# Substitutions in a minibinder against a TfoX N-terminal domain-containing protein

The target, a TfoX N-terminal domain-containing protein from Actinomycetota (possibly one domain of it): MDLPKHSDEAKERFRSLVTPAPGVEVRPMFGSVGAFVNGTMFAGLFGADVGVKLDEAGLEELRALPGSGPFGPEGRPMGGWLSLPAELDDTARSAWVDRARDHVATLPPKVRKPKRQAPRRPERA

The starting 80-residue minibinder: PSPEEEVEEIVANPTDEQFERLKKGLVRIARKYVSEDLAKELEELFDDFNETASEALSIVMMFFGNGREKEYYRVLREVL

Backbone model:
Amino acid sequence: MDLPKHSDEAKERFRSLVTPAPGVEVRPMFGSVGAFVNGTMFAGLFGADVGVKLDEAGLEELRALPGSGPFGPEGRPMGGWLSLPAELDDTARSAWVDRARDHVATLPPKVRKPKRQAPRRPERA
Amino acid sequence: PSPEEEVEEIVANPTDEQFERLKKGLVRIARKYVSEDLAKELEELFDDFNETASEALSIVMMFFGNGREKEYYRVLREVL
């Protein structure tokens, strides 16, 4: 099984798109890199594509740009995510990444469901 | 129905228990077919994961699939 290969240069370029801020980290992710705010991912690098998680307004604006596209495996695009056009310069890409961070940082905390009480299957005696 | 169809039906609207089994199954896949290091990374991602089961599956297929997606669906069908 081979993971997508990402050069150190591509990963460093991705890191440069992410504005430093409290609660924001860029960390290795499955041979690539991802950006997280308070533990929730808002941007990621897969192959040559930079994906971002946006609110409805952001998705509409980004979708209107030529060269944007779905982010996710073929046939299973991730809802709420889009890939940035490759033609954008780094300033424009960083602005979209910042917008994604702001969106994800304002999302409500995880909804805790009362039925999430079942332990793991008791296979061990 | 195929393992893919059965798994996708569950993932679209899982119970909390099914979602927990999905996350554990995905970590086992990473450990068995990729590496212990990447399986640990996936466990860490899932500790703070506030996305859906469908998004968890998409992440694994995106980064670990690479032609093995049918095998992964067969494994997941057994644990879900």
């Amino acid at each position: 099984m081979d993971l997508p290969k990402h050069s150190d240069e591509a990963k460093e370029r991705f890191r440069s798109l992410v504005t430093p801020a409290p609660g924001v980290e860029v960390r290795p992710m499955f041979g690539s890199v991802g950006a997280f705010v308070n533990g929730t991912m808002f941007a990621g690098l897969f192959g040559a594509d930079v994906g971002v998680k946006l609110d409805e307004a952001g998705l509409e604006e980004l979708r209107a740009l030529p060269g944007s596209g779905p982010f996710g495996p073929e046939g299973r695009p991730m809802g709420g995510w889009l890939s940035l056009p490759a033609e954008l310069d780094d300033t424009a890409r960083s602005a979209w990444v910042d917008r994604a961070r702001d969106h994800v940082a304002t999302l409500p905390p995880k909804v805790r469901k009362p039925k999430r009480q079942a332990p793991r299957r008791p296979e061990r005696a | 129905p195929s393992p893919e169809e059965e798994v996708e039906e569950i993932v679209a609207n899982p119970t909390d228990e099914q979602f927990e089994r999905l996350k554990k199954g995905l970590v086992r896949i990473a450990r068995k077919y990729v590496s212990e290091d990447l399986a640990k990374e996936l466990e860490e991602l899932f500790d703070d994961f506030n996305e859906t089961a469908s998004e968890a599956l998409s992440i694994v297929m995106m980064f670990f699939g690479n032609g093995r997606e049918k095998e992964y669906y067969r494994v997941l069908r057994e644990v879900l």

## The site

The target's strands presented Met29, Phe36, Met41 and Phe46, and its loops added Leu3, Phe30, Pro73 and Met78. Alongside these nonpolar side chains lay its charged Arg27, Lys53, Arg76 and Lys110.

The starting binder laid helix 3 against target Phe30, while helix 4 reached from that ring to target Pro73 and Arg76. The loop between these helices met target Thr40, Lys53 and Lys110.

All structures and effects on binding here were computed, reflecting a model's judgment of the interface rather than measurement. Each round began from the current lead, the best design up to that point.

## Round 1: F64Y

Binder Phe64, on helix 4, rested against target Leu3 and Phe30. The call for F64Y was that predicted binding went down. The variant could not be placed reliably, but the added hydroxyl may have been unwelcome among nonpolar neighbors. The starting design remained the lead.

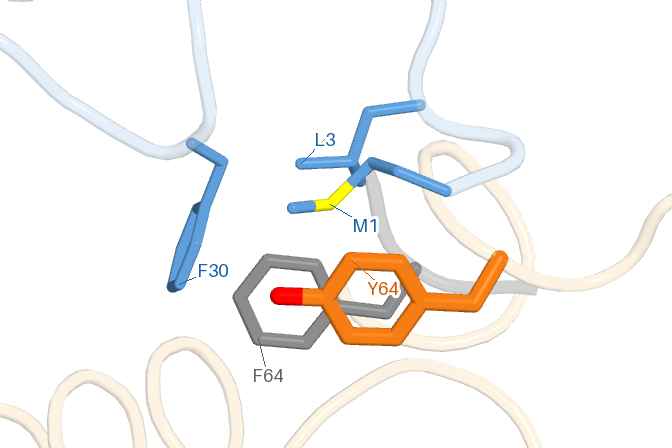
F64Y is shown with the old side chain in gray, the new one in orange, and target Met1, Leu3 and Phe30 in blue. Here and below, any dashes link polar atoms that lie close in one sampled model; a bond that most other predictions lack is treated as absent in the text.

## Round 2: V11I, F19M and V75E

Binder Val11 (helix 1) grazed target Arg76, while Phe19 (helix 2) and Val75 (helix 5) had no lasting target contact. Predicted binding under these substitutions was improved, and the variant became the current lead.

The new side chains added no contacts themselves. Elsewhere, binder Asp48 gained a salt bridge with target Arg27, binder Phe49 met target Phe36, and binder Asn50 formed a backbone hydrogen bond with target Gly39, though binder Phe63 left target Met29. The binder may have settled differently, but no single substitution could be credited.

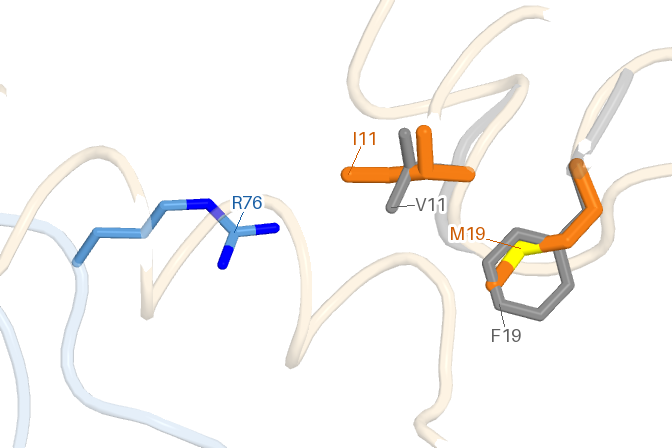
V11I and F19M are shown with target Arg76, the old binder laid onto the new pose.

## Round 3: L38S, E41D and L42Y

On helix 3, binder Leu38 touched target Leu3, and binder Leu42 touched target Phe30. Binder Glu41 lay against target Met29 and Phe30, hydrogen-bonding to the latter's backbone. This variant was predicted to be a much weaker binder than the current lead.

Binder Tyr42 still met target Phe30, but Ser38 and Asp41 only brushed it. Despite gains elsewhere, the binder's Glu41 hydrogen bond and recently acquired Phe49 and Asn50 contacts disappeared. The shorter side chains probably lacked reach.

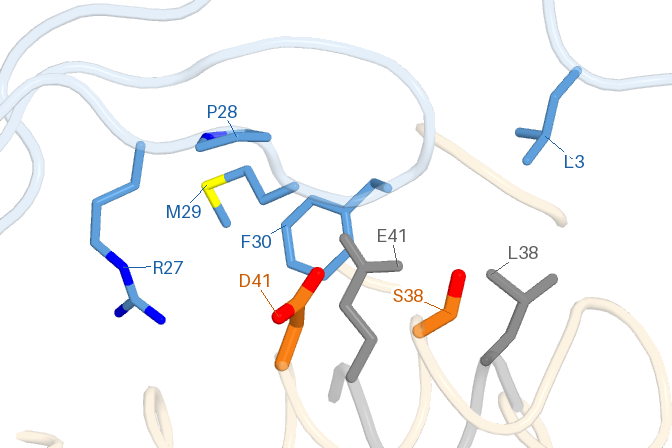
E41D and L38S are shown with target Leu3, Arg27, Pro28, Met29 and Phe30.

## Round 4: E41A

Binder Glu41, with its contacts to target Met29 and Phe30, was now replaced alone. The bottom line on E41A was poorer predicted binding.

Ala41 still touched target Phe30, but a methyl group cannot hydrogen-bond to a backbone. The bond from binder Asn50 to target Gly39 also went, suggesting that the glutamate helped position the binder.

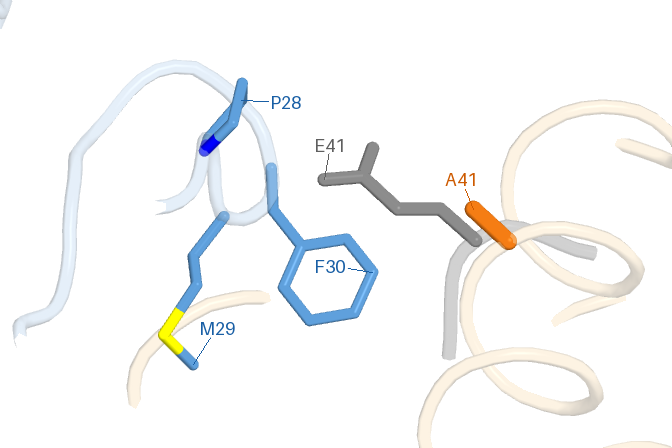
E41A is shown with target Pro28, Met29 and Phe30.

## Round 5: L38F, F49D and N66V

Binder Leu38 touched target Leu3. In the binder's loops, Phe49 covered target Arg27, Phe36 and Gly39, and Asn66 met target Met1. The call was that predicted binding fell sharply.

No dependable pose emerged. Exchanging the Phe49 ring for a small charged group was a plausible cause, although the other substitutions could have contributed.

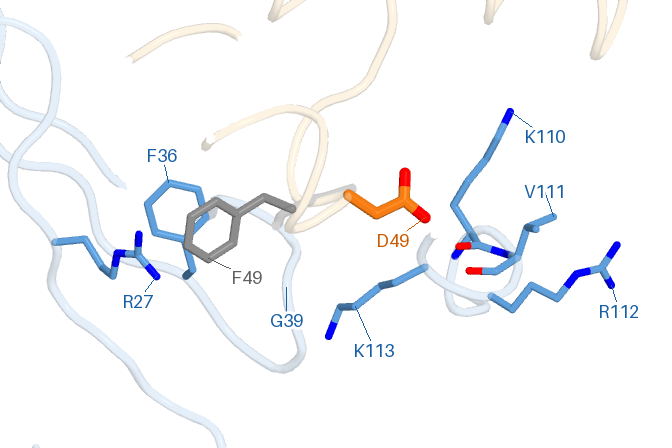
F49D is laid onto the earlier pose, with target residues including Arg27, Phe36 and Gly39.

## Round 6: I11L

Binder Ile11 made only glancing contact with target Arg76. Modelled binding under I11L was impaired.

Leu11 made the same marginal contact, so the interface offered no explanation for the difference between these isomers.

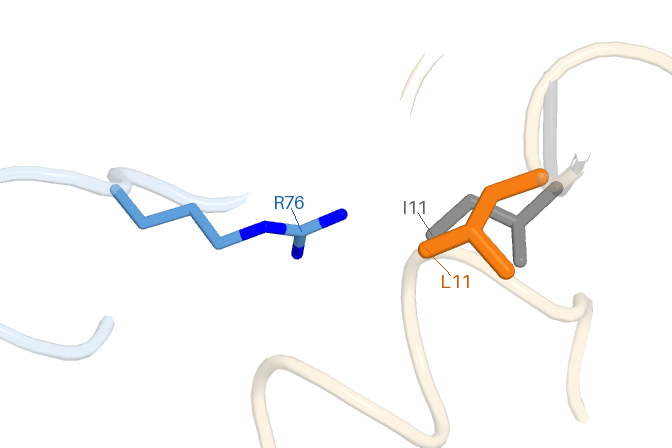
I11L is shown with target Arg76.

## Round 7: L57M, S58T and M61E

On helix 4, binder Leu57 leaned on target Arg76, and binder Met61 on target Pro73. Binder Ser58 sat against target Pro73 and Met78 and hydrogen-bonded to Arg76. The variant was computed to be a far weaker binder than the current lead.

Its placement was uncertain. A branched threonine may have crowded the target loop, or glutamate may have suited the nonpolar proline ring poorly.

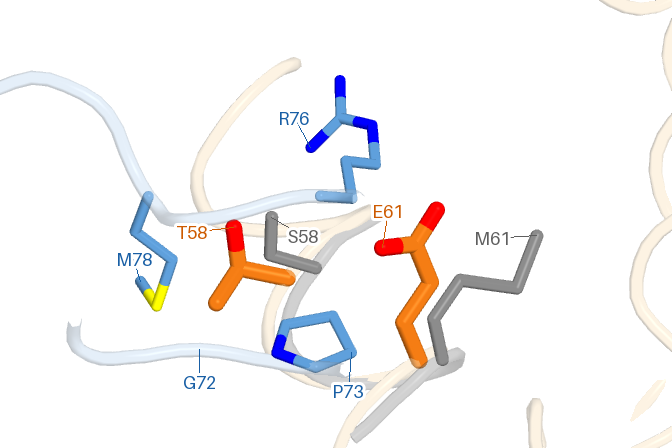
S58T and M61E are laid onto the earlier pose, with target Gly72, Pro73, Arg76 and Met78.

## Round 8: E8S, F49Q and N66E

Binder Glu8, on helix 1, formed a salt bridge with target Arg76. Binder Phe49 contacted target Arg27, Phe36 and Gly39, and binder Asn66 touched target Met1. The bottom line was much poorer predicted binding.

The model found no convincing arrangement. Removing a charge partner and an aromatic ring together could account for this, but their shares were inseparable.

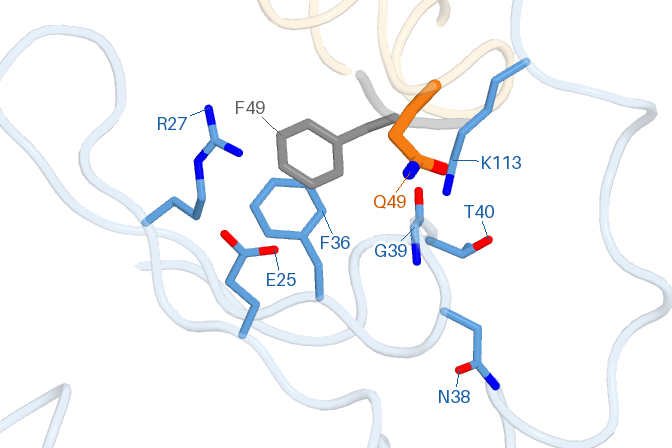
F49Q is laid onto the earlier pose, with target residues including Glu25, Arg27, Phe36 and Gly39.

## Round 9: T52V, F63Y and F64E

Binder Thr52, in a loop, had no steady partner on the target. On helix 4, binder Phe63 met target Phe30, Ser32 and Phe46, and binder Phe64 met target Leu3 and Phe30. The call was that predicted binding went far down.

No new contacts could be trusted. As in round 1, added polarity near target Phe30 seemed a likely cost, this time including a full charge.

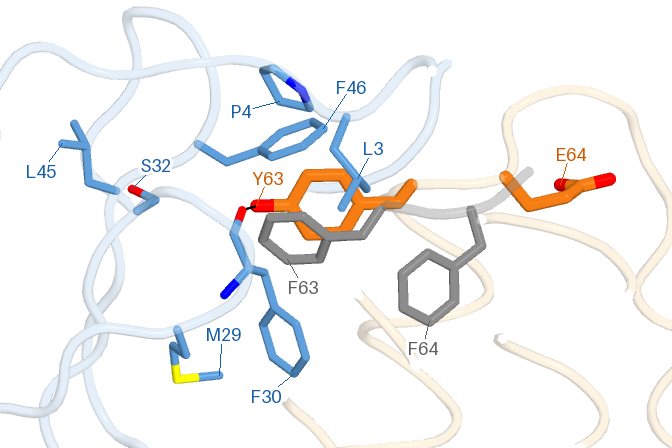
F63Y and F64E are shown with target residues including Leu3, Phe30, Ser32 and Phe46.

## Round 10: F49P, N50T and M62V

Binder Phe49 lay on target Arg27, Phe36 and Gly39, while binder Asn50 bonded to the target's Gly39 backbone and touched its Lys110. Binder Met62, on helix 4, contacted target Phe46, Gly72 and Pro73. Predicted binding under these substitutions was severely impaired.

The pose was unresolved. Proline restricts the backbone and may have distorted the loop, while valine has less reach than methionine.

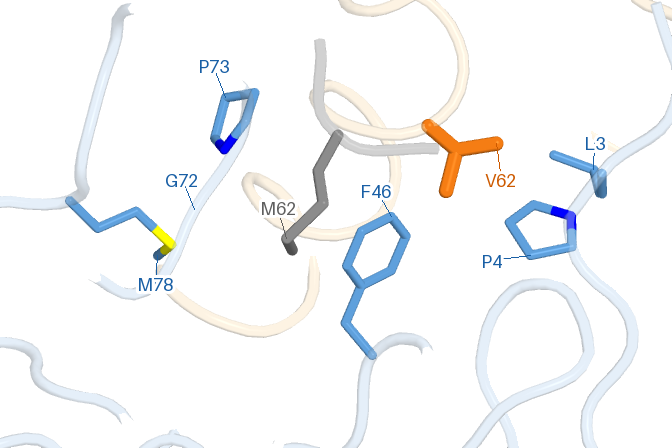
M62V is laid onto the earlier pose, with target residues including Phe46, Gly72 and Pro73.

## Round 11: F49P, N50T and M61F

The same loop substitutions, facing target Phe36 and Gly39, came with a change at binder Met61, which touched target Pro73. This variant was expected to bind far more weakly than the current lead.

Again there was no reliable pose. Because binder Met62 was intact, suspicion fell on the shared loop pair, though M61F was not cleared.

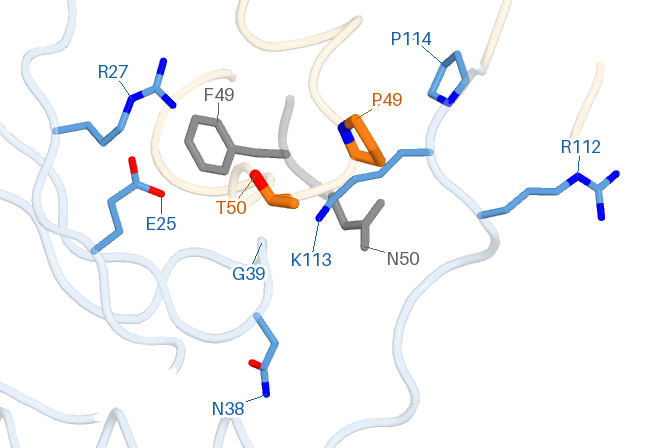
N50T and F49P are laid onto the earlier pose, with target residues including Arg27, Asn38 and Gly39.

## Round 12: E43Q

Binder Glu43, on helix 3, had no persistent target contact. The bottom line on E43Q was that predicted binding was unaffected.

Gln43 likewise found no partner, so the charge appeared dispensable. The substitution was not carried forward.

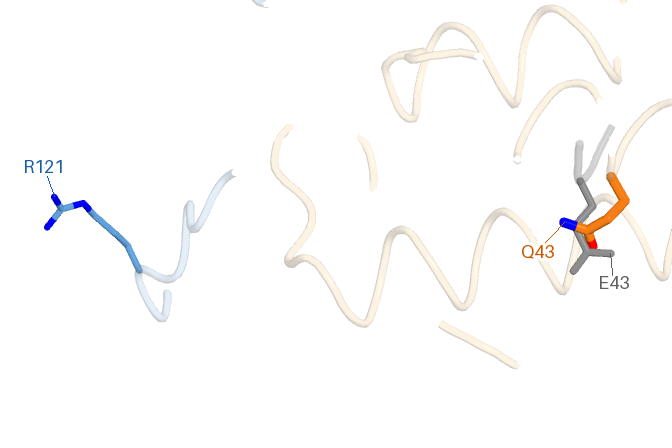
E43Q is shown with target Arg121.

## Round 13: D47F, I59A and M62R

Binder Asp47, on helix 3, lacked a steady target contact. On helix 4, binder Ile59 nestled against target Met29, Phe30 and Met41, and binder Met62 against target Phe46, Gly72 and Pro73. The call was a large drop in predicted binding.

The complex could not be modelled with confidence. Alanine may have left a cavity, and arginine may have brought charge into a nonpolar patch.

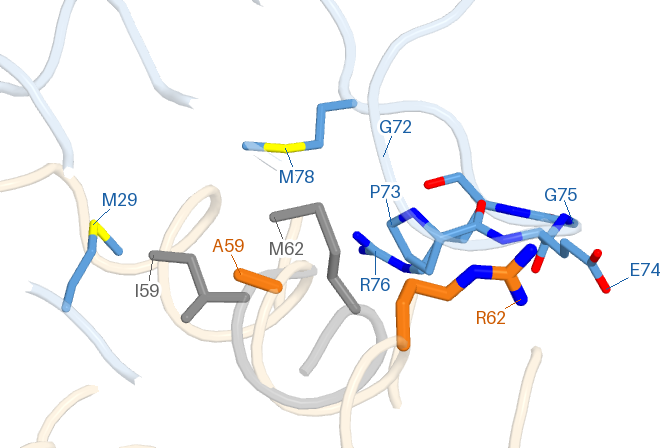
M62R and I59A are laid onto the earlier pose, with target residues including Met29, Gly72, Pro73 and Met78.

## Round 14: L38K, D47N and S58Q

Binder Leu38 touched target Leu3, while binder Asp47 had no regular partner. Binder Ser58 contacted target Pro73 and Met78 and hydrogen-bonded to Arg76. Computed binding under these substitutions was impaired.

Lys38 lay against target Phe30, and Asn47 stayed unengaged. Gln58 kept its packing but lost the hydrogen bond, and binder Ser54 and Leu57 also let go of target Arg76. The longer glutamine may have displaced that arginine.

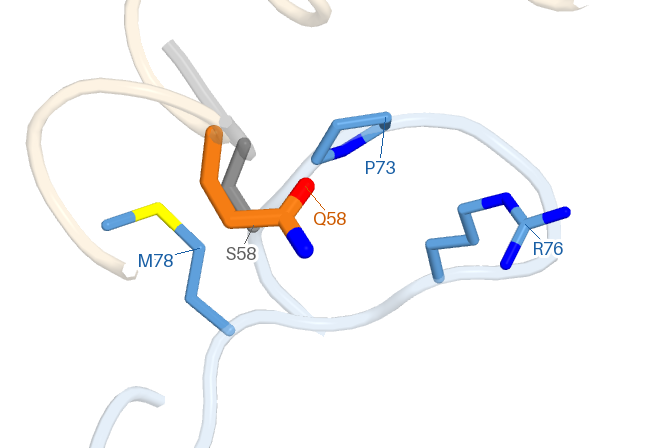
S58Q is shown with target Pro73, Arg76 and Met78.

## Round 15: E51F

Binder Glu51, in the loop between helices 3 and 4, had no stable target contact in the current lead. The E51F variant was predicted to be a far stronger binder, and it became the new lead.

Phe51 settled against target Phe36 and Met41. Binder Leu45 shifted from target Phe36 to Arg27 and Met29, while binder Glu41 left that methionine. The gain probably came from replacing an idle charge with a ring that covered hydrophobic strand surface.

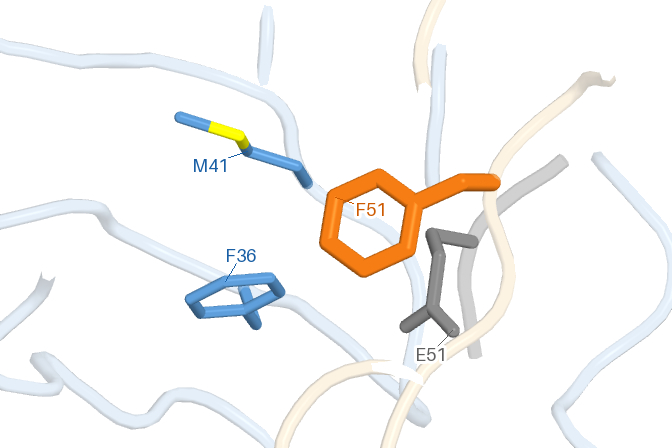
E51F is shown with target Phe36 and Met41.

## Round 16: A12K, L38K and F46L

Binder Ala12, on helix 1, made no lasting target contact. On helix 3, binder Leu38 touched target Leu3, and the binder's own Phe46 grazed target Lys110. The bottom line was essentially unchanged predicted binding, so the lead stayed.

Lys12 found no partner, while Lys38 and Leu46 skimmed target Phe30 and Lys110, respectively. New packing by binder Ile59 and Phe63 may have offset the loss of the binder's Asp48 salt bridge. Tolerance of L38K here also pointed toward S58Q as the likelier problem in round 14.

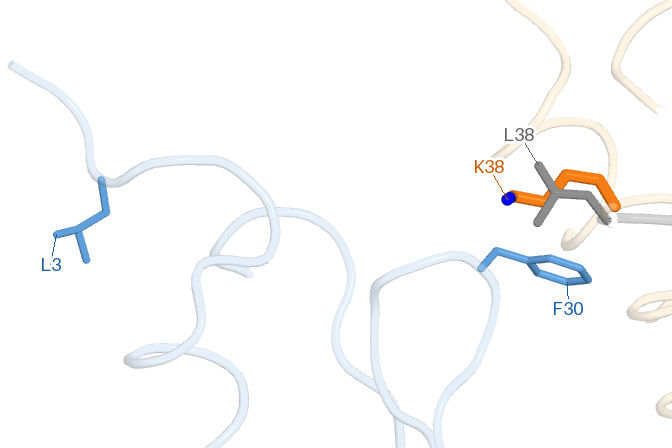
L38K is shown with target Leu3 and Phe30.

## Round 17: T52L, M62F and R68M

Binder loop residues Thr52 and Arg68 brushed target Lys53 and Met1, respectively, and binder Met62 met target Phe46, Gly72 and Pro73. The call was that predicted binding stayed about flat, and the lead was retained.

Phe62 contacted target Pro4, Phe46 and Pro73, Met68 rested on target Met1, and Leu52 remained peripheral. Other contacts came and went. Set beside the valine and arginine variants, this suggested that position 62 suited large nonpolar side chains.

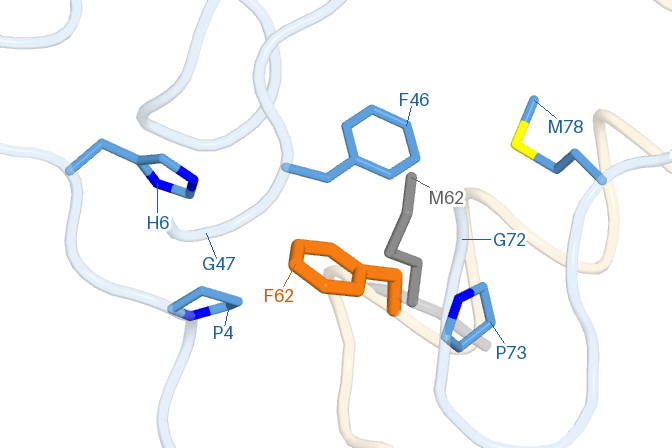
M62F is shown with target residues including Pro4, Phe46, Gly72 and Pro73.

## Round 18: F63L

Binder Phe63 sat among target Phe30, Ser32 and Phe46. Predicted binding under F63L was impaired.

Leu63 kept both target rings and reached target Pro4, but lost Ser32. Binder Leu45 also left target Arg27, and binder Ile59 left target Met29. Hydrophobicity alone seemed insufficient, and the ring's size and flat shape probably mattered.

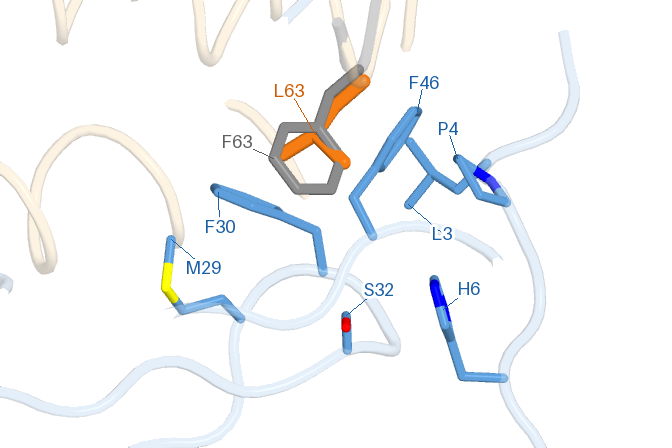
F63L is shown with target residues including Pro4, Phe30, Ser32 and Phe46.

## Round 19: V34S, L45E and S54E

Binder Val34 (helix 2) grazed target Met1, binder Leu45 (helix 3) lay across target Arg27, Met29 and Phe30, and binder Ser54 (helix 4) hydrogen-bonded to target Arg76. The variant was predicted to be a much weaker binder than the current lead.

Ser34 had no steady contact. Glu45 kept target Phe30 and paired with target Arg27, but binder Asp48 lost its bridge to that arginine. Glu54 traded target Arg76 for Met78 and the Gly79 backbone. These new interactions apparently did not repay the lost packing and hydrogen bonds.

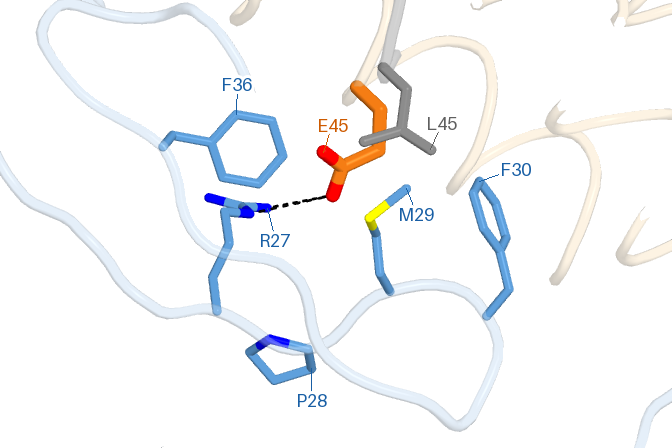
L45E is shown with target Arg27, Pro28, Met29, Phe30 and Phe36.

## The final design

The best design overall came from round 15: PSPEEEVEEIIANPTDEQMERLKKGLVRIARKYVSEDLAKELEELFDDFNFTASEALSIVMMFFGNGREKEYYRELREVL

It carried V11I, F19M, E51F and V75E. Its interface was modelled with confidence, and its predicted binding was far better than that of the starting design.

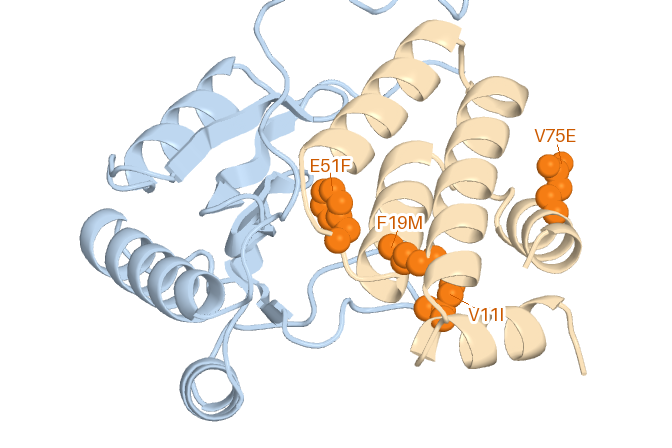
The whole final complex is shown with the target in pale blue, the binder in pale orange, and side chains that differ from the start as orange spheres.

## What this target wants from a binder

The predictions favored aromatic coverage of the target's hydrophobic surface. The clearest case was binder Phe51 against target Phe36 and Met41. Around target Phe30, single substitutions favored phenylalanine over leucine at binder position 63 and over tyrosine at 64. Combined substitutions suggested, less firmly, keeping binder Phe49, Leu45 and Ile59, with methionine or phenylalanine at 62.

They also favored specific polar anchors: binder Glu41 reaching the target's Phe30 backbone, a loop that held binder Asn50 against target Gly39, and small serines at binder positions 54 and 58 bonding to target Arg76. Binder Glu8, Asp48 and Glu55 paired with target Arg76, Arg27 and Lys53, respectively, although none was tested alone.

The predictions disfavored variants that put charge or polarity into the central nonpolar positions, shortened binder Glu41, enlarged binder Ser58 or introduced proline at position 49. They also preferred isoleucine to leucine at binder position 11, for reasons the contacts did not reveal.